Student: How does a binder grip a surface of aromatic and aliphatic side chains interspersed with charges? That is the problem posed by this target, a plasmid stabilization system protein from Bacteroidota.

The target is: MYKTVILPLAKEDIKSTAKWYNKQQKGLGKRFTKEVRKKVAHISKNPENIVTRYRDVKTAIVDVFPYMIHFIVDQENKTIIISAVFAMAQSPQNWNAREQD

The starting minibinder, of 78 residues, is: MSRRERRRAERQRYIRENMLEFARQSIREKGRYSEEEIEEIRPILRPFMPRVSEPGDEEFEEEVVEAVIEILREAARR

Predicted starting complex, target first:
């Protein structure tokens, strides 16, 4: 079973998303955090058969929520590094050229 | 079709494709969804859609939510 390290930016991703969902409906932020924790635990149990390079980023869906956990497997130190939690179908921030008509 | 309209259509295509992929990956990881589980997902998806779409896209947003739900229901019938 691998150890888990959640990087500061990923912690902020989780915190801000949970806060936002709680504003939408009471309890949704807690559910989001619970589903993130469940997926992280699942990832940590099943990395043994994964041959990965240190910087090879993998993704997994947060169950129920359209978000992806981005993570790296550090096999040498038996550690899962959670680097980001991003929305699927992200906002048009990646469309800067399109707004410059 | 104007350049703005073309960009909006392209963005909607990307959003739809990603949300349908979310539904398909969810089935691959969890398997089946009960009707109760599907109805719990609806209030999670509805407020999410405006975060990735544009103002004025409410009809498109509802279409995508229902498409995701229908994919989950279809898998439950198998």

Tutor: It must cover the oily groups while leaving the charges a partner or access to water. Here, binder helix 1 lies against target residues including I61, V64, P66, M88 and A89, while helix 2 reaches the target's W20, Y21, L28 and Y67. All these structures are computed models, and the binding outcomes are predictions drawn from them, not measurements. Each step alters the template, meaning the best design so far.

Student: What's the verdict on Y14F with F48I?

Tutor: Unfavorable, with much weaker predicted binding. In helix 1, F14 gains contacts with the target's A89 to P92 and W95. In helix 2, I48 keeps target Y67 but trades P66 and A87 for W20 and Y21, and binder R51 loses its hydrogen bond to target Y67. This step can't separate the two changes.

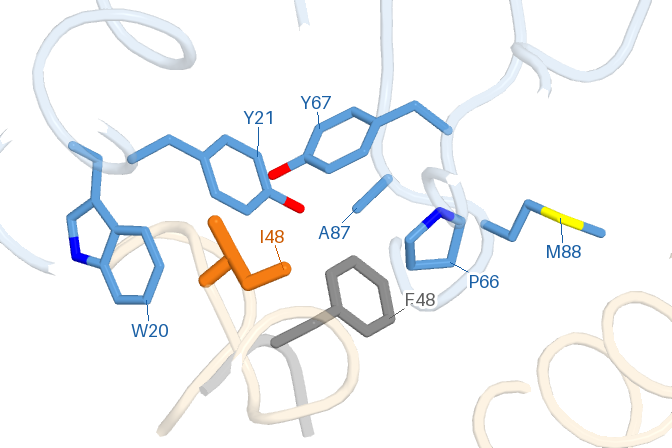
F48I, with the old side chain gray, the new one orange, and target W20, Y21, P66, Y67, A87 and M88 blue. Only one of the repeated predictions is pictured each time, with dashes for its possible hydrogen bonds; some don't hold up in repeat predictions, and the text doesn't count them.

Student: How do Q25L and R51S together compare with the template?

Tutor: They probably underperform it. L25, in helix 1, only grazes target I61. In helix 2, the short S51 gives up arginine's packing against target W20 and its hydrogen bond to Y67, while binder F48 loses target P66 and Y67. Those helix 2 losses are a plausible cause, though either change could contribute.

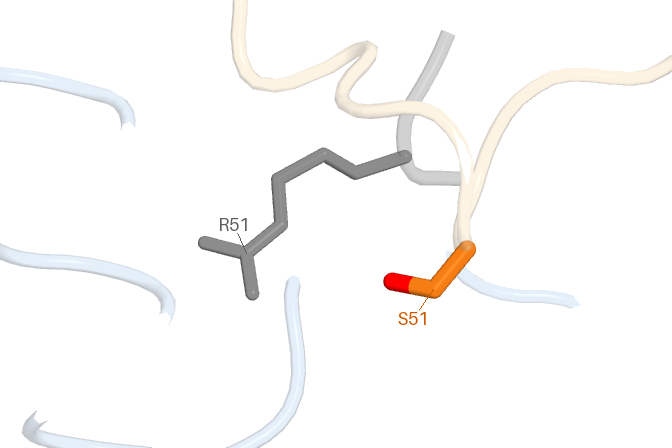
R51S, with the old binder laid onto the new pose and no target residue close enough to draw.

Student: How does I44F with R51Q stack up?

Tutor: Far behind, in the prediction. Q51 retains the contacts with target W20 and Y67. F44, in helix 2, reaches target R31 and V64 but loses both the packing and the backbone hydrogen bond with Y21. The ring may fit poorly, but neither change is tested alone.

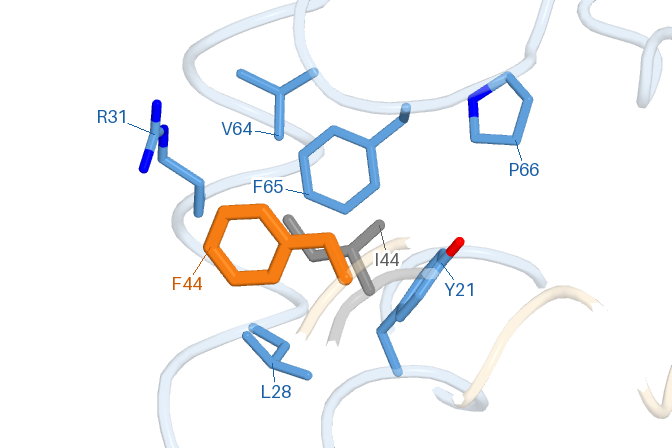
I44F among target Y21, L28, R31, V64, F65 and P66.

Student: What's the verdict on R51H alone?

Tutor: Unfavorable: modeled binding weakens. Histidine just brushes target Y67, without the hydrogen bond or the W20 contact. It probably lacks the reach that lets arginine lie along one ring and bond to the other's hydroxyl.

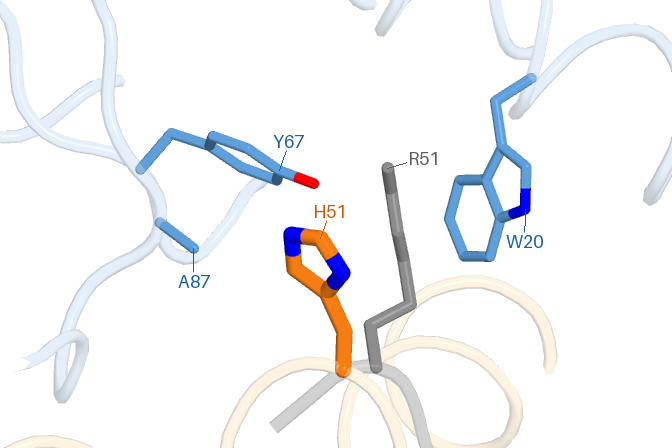
R51H beside target W20, Y67 and A87.

Student: Evaluate F48I on its own.

Tutor: It probably underperforms the template by a wide margin. I48 still meets target P66 and Y67 but loses A87, suggesting that a shorter, branched side chain can't fill the space of a flat ring. This change alone could account for the first step's result.

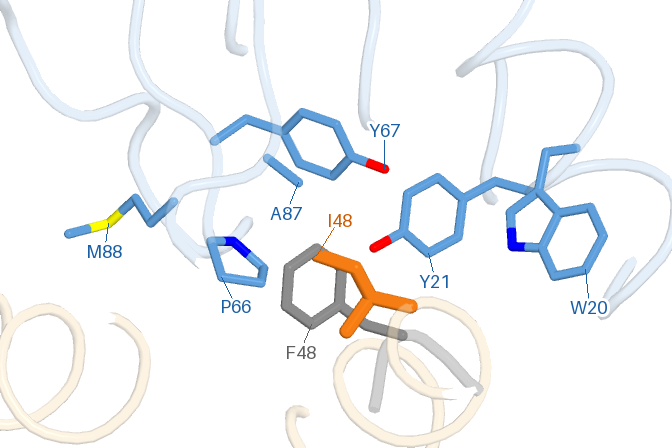
F48I near target W20, Y21, P66, Y67, A87 and M88.

Student: Where does L45T stand against the template?

Tutor: It's predicted to fall far behind. L45, in helix 2, rests on target P66, and the threonine variant can't be placed with confidence. Its contacts are therefore unknown, but a smaller, polar side chain would presumably cover proline's nonpolar ring less well.

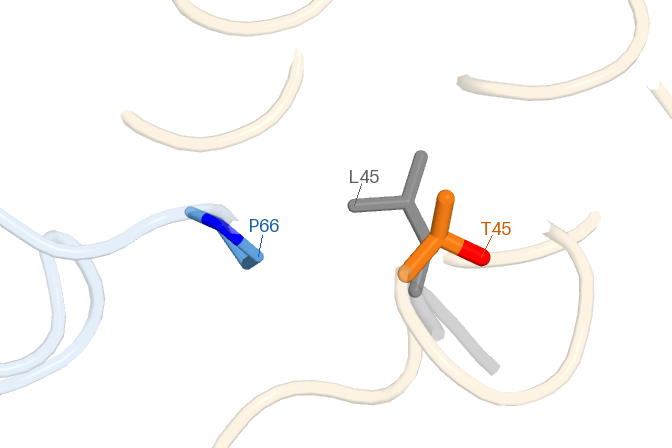
L45T next to target P66.

Student: And the verdict on R51P?

Tutor: Strongly unfavorable for computed binding. The binder shifts, position 51 exchanges target W20 and Y67 for a faint touch on N94, and binder F48 loses target P66, Y67 and A87. Proline can't donate a hydrogen bond and may also distort helix 2.

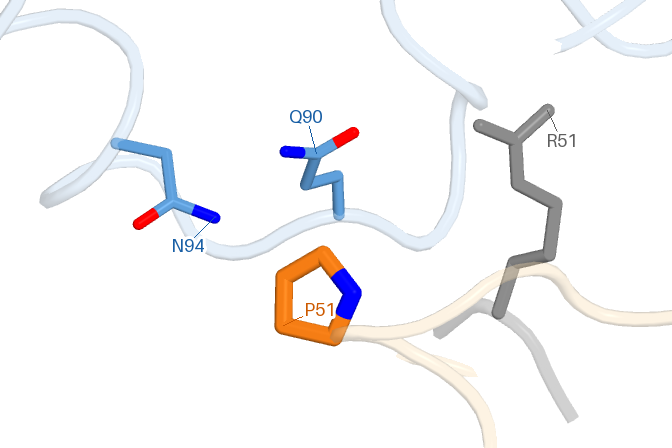
R51P near target Q90 and N94, with the old binder laid onto the new pose.

Student: How does R7S with I44L compare?

Tutor: It probably underperforms. Position 7, in helix 1, has no stable target contact either way. L44 keeps target L28 and F65 and adds V64, but loses the packing and backbone hydrogen bond with Y21. That makes position 44 the likelier cause, perhaps through its different branching.

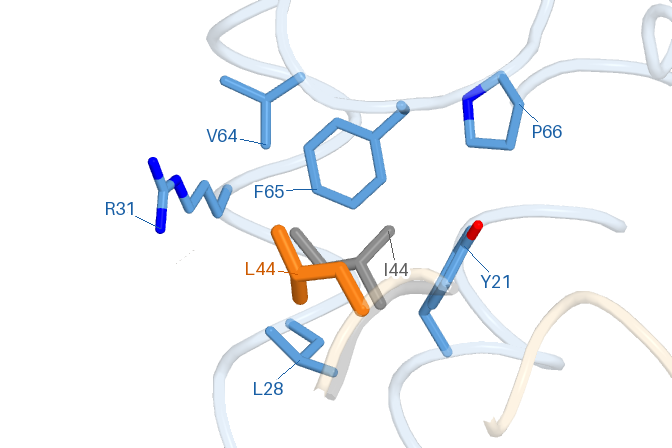
I44L among target Y21, L28, R31, V64, F65 and P66.

Student: How does R3V stack up?

Tutor: Roughly level in predicted binding, so the template stays. Neither side chain engages the target steadily from this early part of helix 1, which probably explains the indifference.

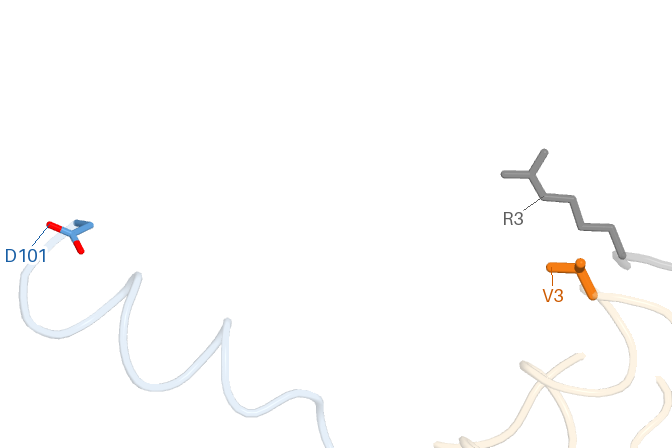
R3V with target D101.

Student: What's the verdict on E29W?

Tutor: Neutral: expected binding is about the same, and the change isn't kept. E29, in helix 1, forms a salt bridge with target K39 but also sits near the negative D63. Tryptophan leans on target H42 instead. Removing an attraction and a repulsion while adding some packing may roughly balance.

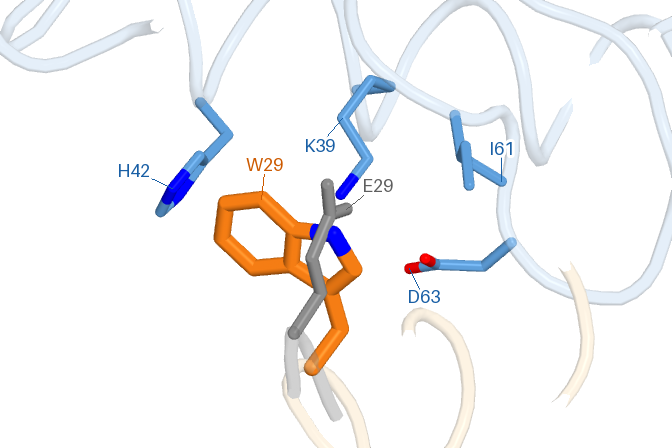
E29W near target K39, H42, I61 and D63.

Student: Evaluate F22V with Q25I.

Tutor: The pair probably underperforms the template. F22, in helix 1, nestles among target I61, V64, F65, P66 and M88. Valine loses F65, while I25 still meets I61. Binder Y33 and I41 pick up target V64, apparently without compensating. Lost bulk at 22 is a reasonable suspect, though it isn't isolated.

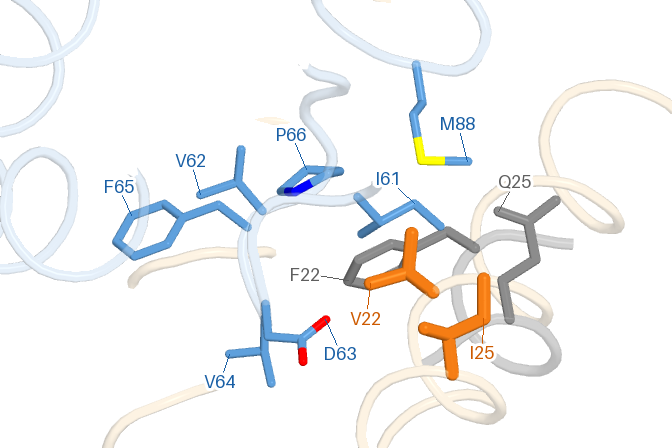
F22V and Q25I against target I61 through P66 and M88.

Student: Where does N18F land?

Tutor: Behind the template, as modeled. This helix 1 position keeps target A89 and adds M88 and W95. The contacts don't explain the decline, and they show that touching more residues needn't help.

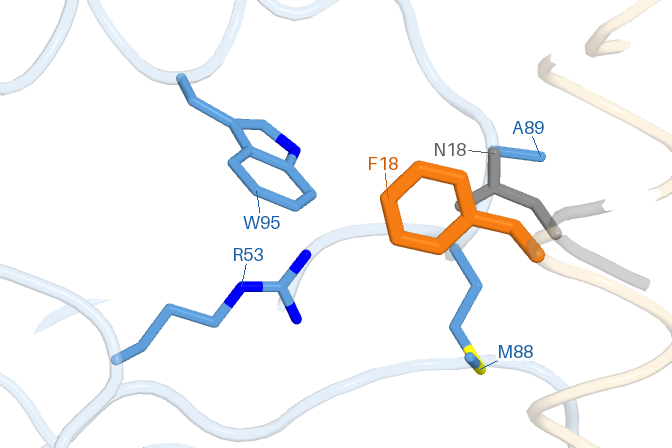
N18F near target R53, M88, A89 and W95.

Student: What's the verdict on F22N?

Tutor: Very unfavorable, with far weaker predicted binding and no reliable placement of the binder. A small polar amide probably suits the hydrophobic cluster around target V64 and F65 badly, since it fills less space and is costly to remove from water.

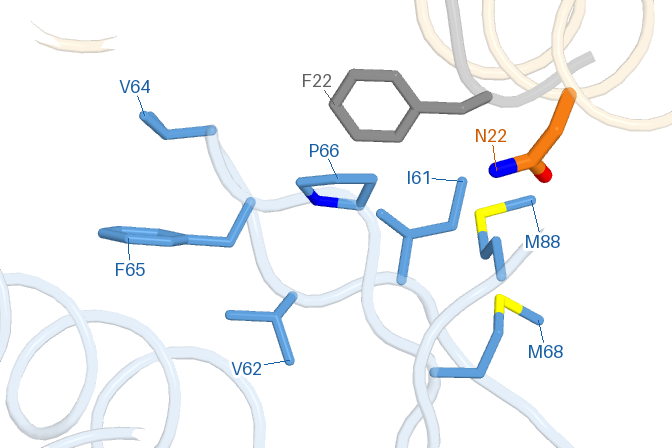
F22N laid onto the earlier design's pose, with target I61, V62, V64, F65, P66, M68 and M88.

Student: How does F22L with R51K compare?

Tutor: It probably does far worse. The pose moves, L22 loses target F65 and P66 while gaining D63, and K51 finds no lasting partner despite its positive charge. Binder E40 also loses its salt bridge to target R31, and binder I44 its backbone hydrogen bond to target Y21. Both changes look mild, and the blame can't be divided.

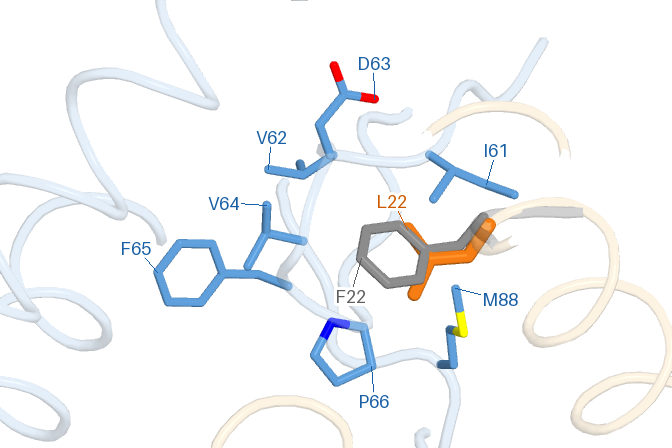
F22L with target I61 through P66 and M88, the old binder laid onto the new pose.

Student: How does N18E with Q25L stack up?

Tutor: Ahead in predicted binding, so both enter the template. The contacts offer no explanation, as E18 still meets target A89 and L25 still meets I61. Leucine may suit that nonpolar neighbor better than glutamine, but Q25L also appears in the losing pair with R51S, and neither change can claim the credit alone.

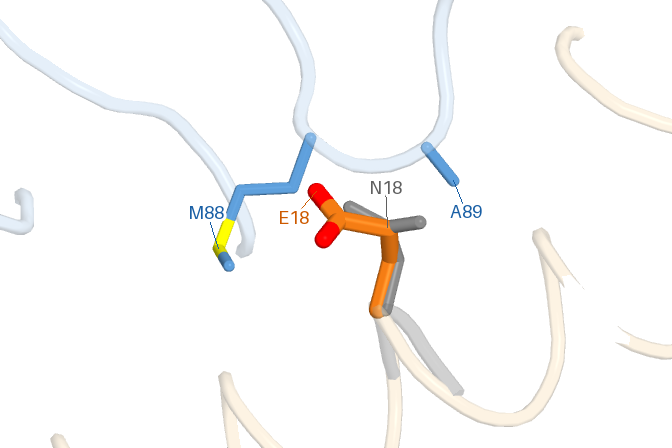
N18E beside target M88 and A89.

Student: What's the verdict on F48M in this new template?

Tutor: Unfavorable, with weaker computed binding. Methionine holds on to target P66 but loses Y67 and A87. Taken with F48I, this suggests that the site needs the ring's shape as well as its hydrophobicity.

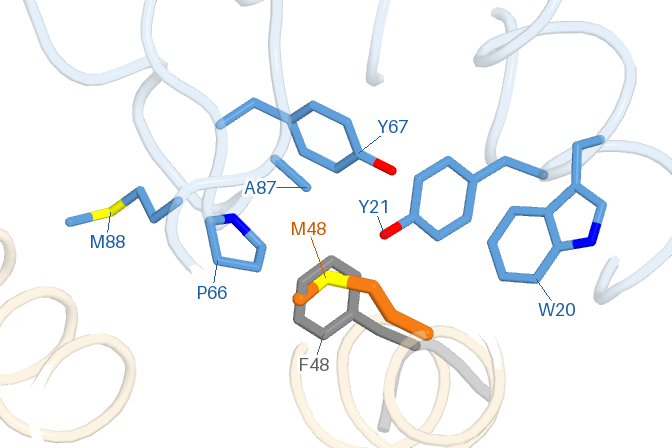
F48M near target W20, Y21, P66, Y67, A87 and M88.

Student: Evaluate P47I.

Tutor: It probably outperforms the template, and it's carried forward. In helix 2, I47 keeps proline's contacts with target W20 and Q24 and adds Y21 and L28. Binder I44 gives up target Y21, hydrogen bond included, and gains V64, while binder E29 gains target A60 and a hydrogen bond to the backbone of I61. The larger side chain plausibly covers this hydrophobic patch more fully, and replacing proline may relax the helix.

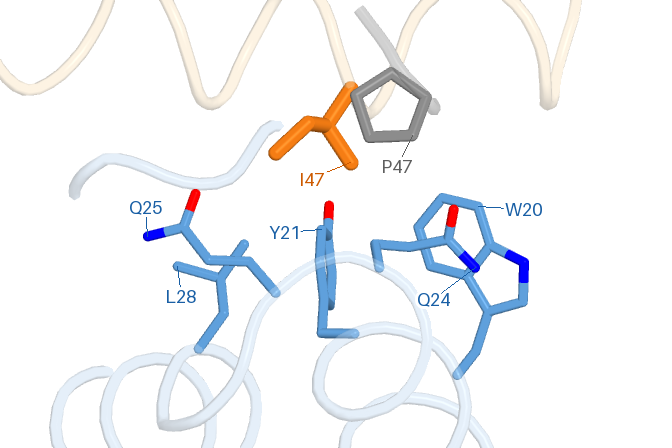
P47I against target W20, Y21, Q24, Q25 and L28.

Student: How does K30R stack up?

Tutor: Roughly level in the prediction, so it isn't kept. In helix 1, arginine rests against target D63, which lysine only skims, but no salt bridge appears, and binder V52 loses target Q90. These small differences may offset each other.

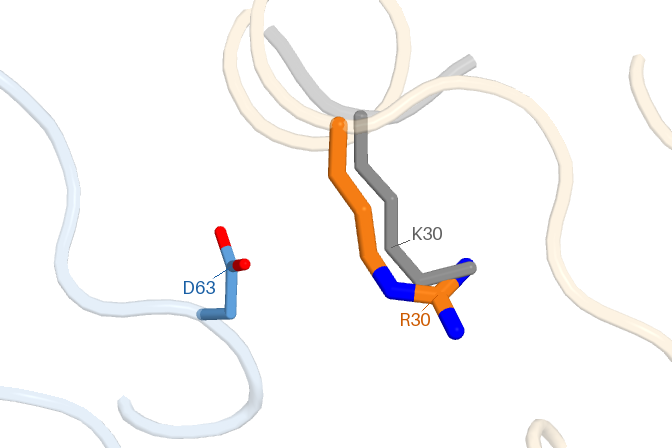
K30R beside target D63.

Student: Which design comes out best overall?

Tutor: The one carrying N18E, Q25L and P47I. It's predicted to bind far better than the starting design, with a confidently modeled interface.

Its sequence is: MSRRERRRAERQRYIREEMLEFARLSIREKGRYSEEEIEEIRPILRIFMPRVSEPGDEEFEEEVVEAVIEILREAARR

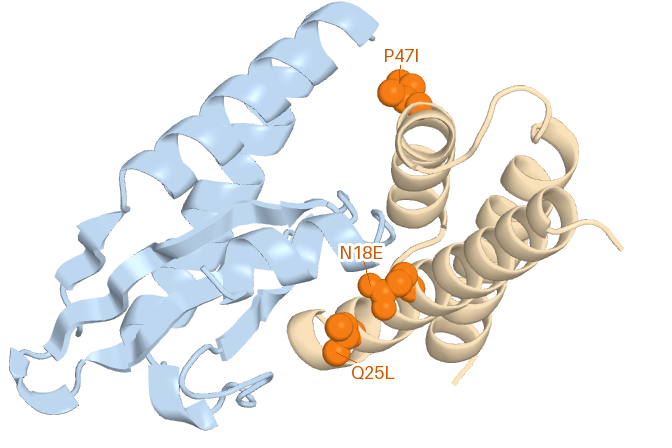
The whole final complex, with the target pale blue, the binder pale orange, and the side chains changed by N18E, Q25L and P47I as orange spheres.

Student: So what does this target want from a binder?

Tutor: The predictions favor a closely fitted hydrophobic core. That means phenylalanine at binder position 22 for target I61, V64, F65, P66 and M88, another at 48 for target P66, Y67 and A87, and leucine at 45 over target P66. Isoleucine at 47 covers the target's W20, Y21 and L28. Isoleucine is also the safer choice at 44, though its replacements appear only in pairs.

Around that core, they favor arginine at binder position 51, long enough to lie against target W20 and hydrogen bond to Y67, and binder E18 and L25 taken together. Binder E40 pairs with target R31, but its contribution is untested. Binder positions 3, 29 and 30 tolerate the changes tried without benefiting.

The predictions argue against shrinking either core phenylalanine, putting small polar residues at 22 or 45, placing histidine or proline at 51, or adding a phenyl ring at 18. They favor extending the nonpolar coverage while keeping the core's shape intact.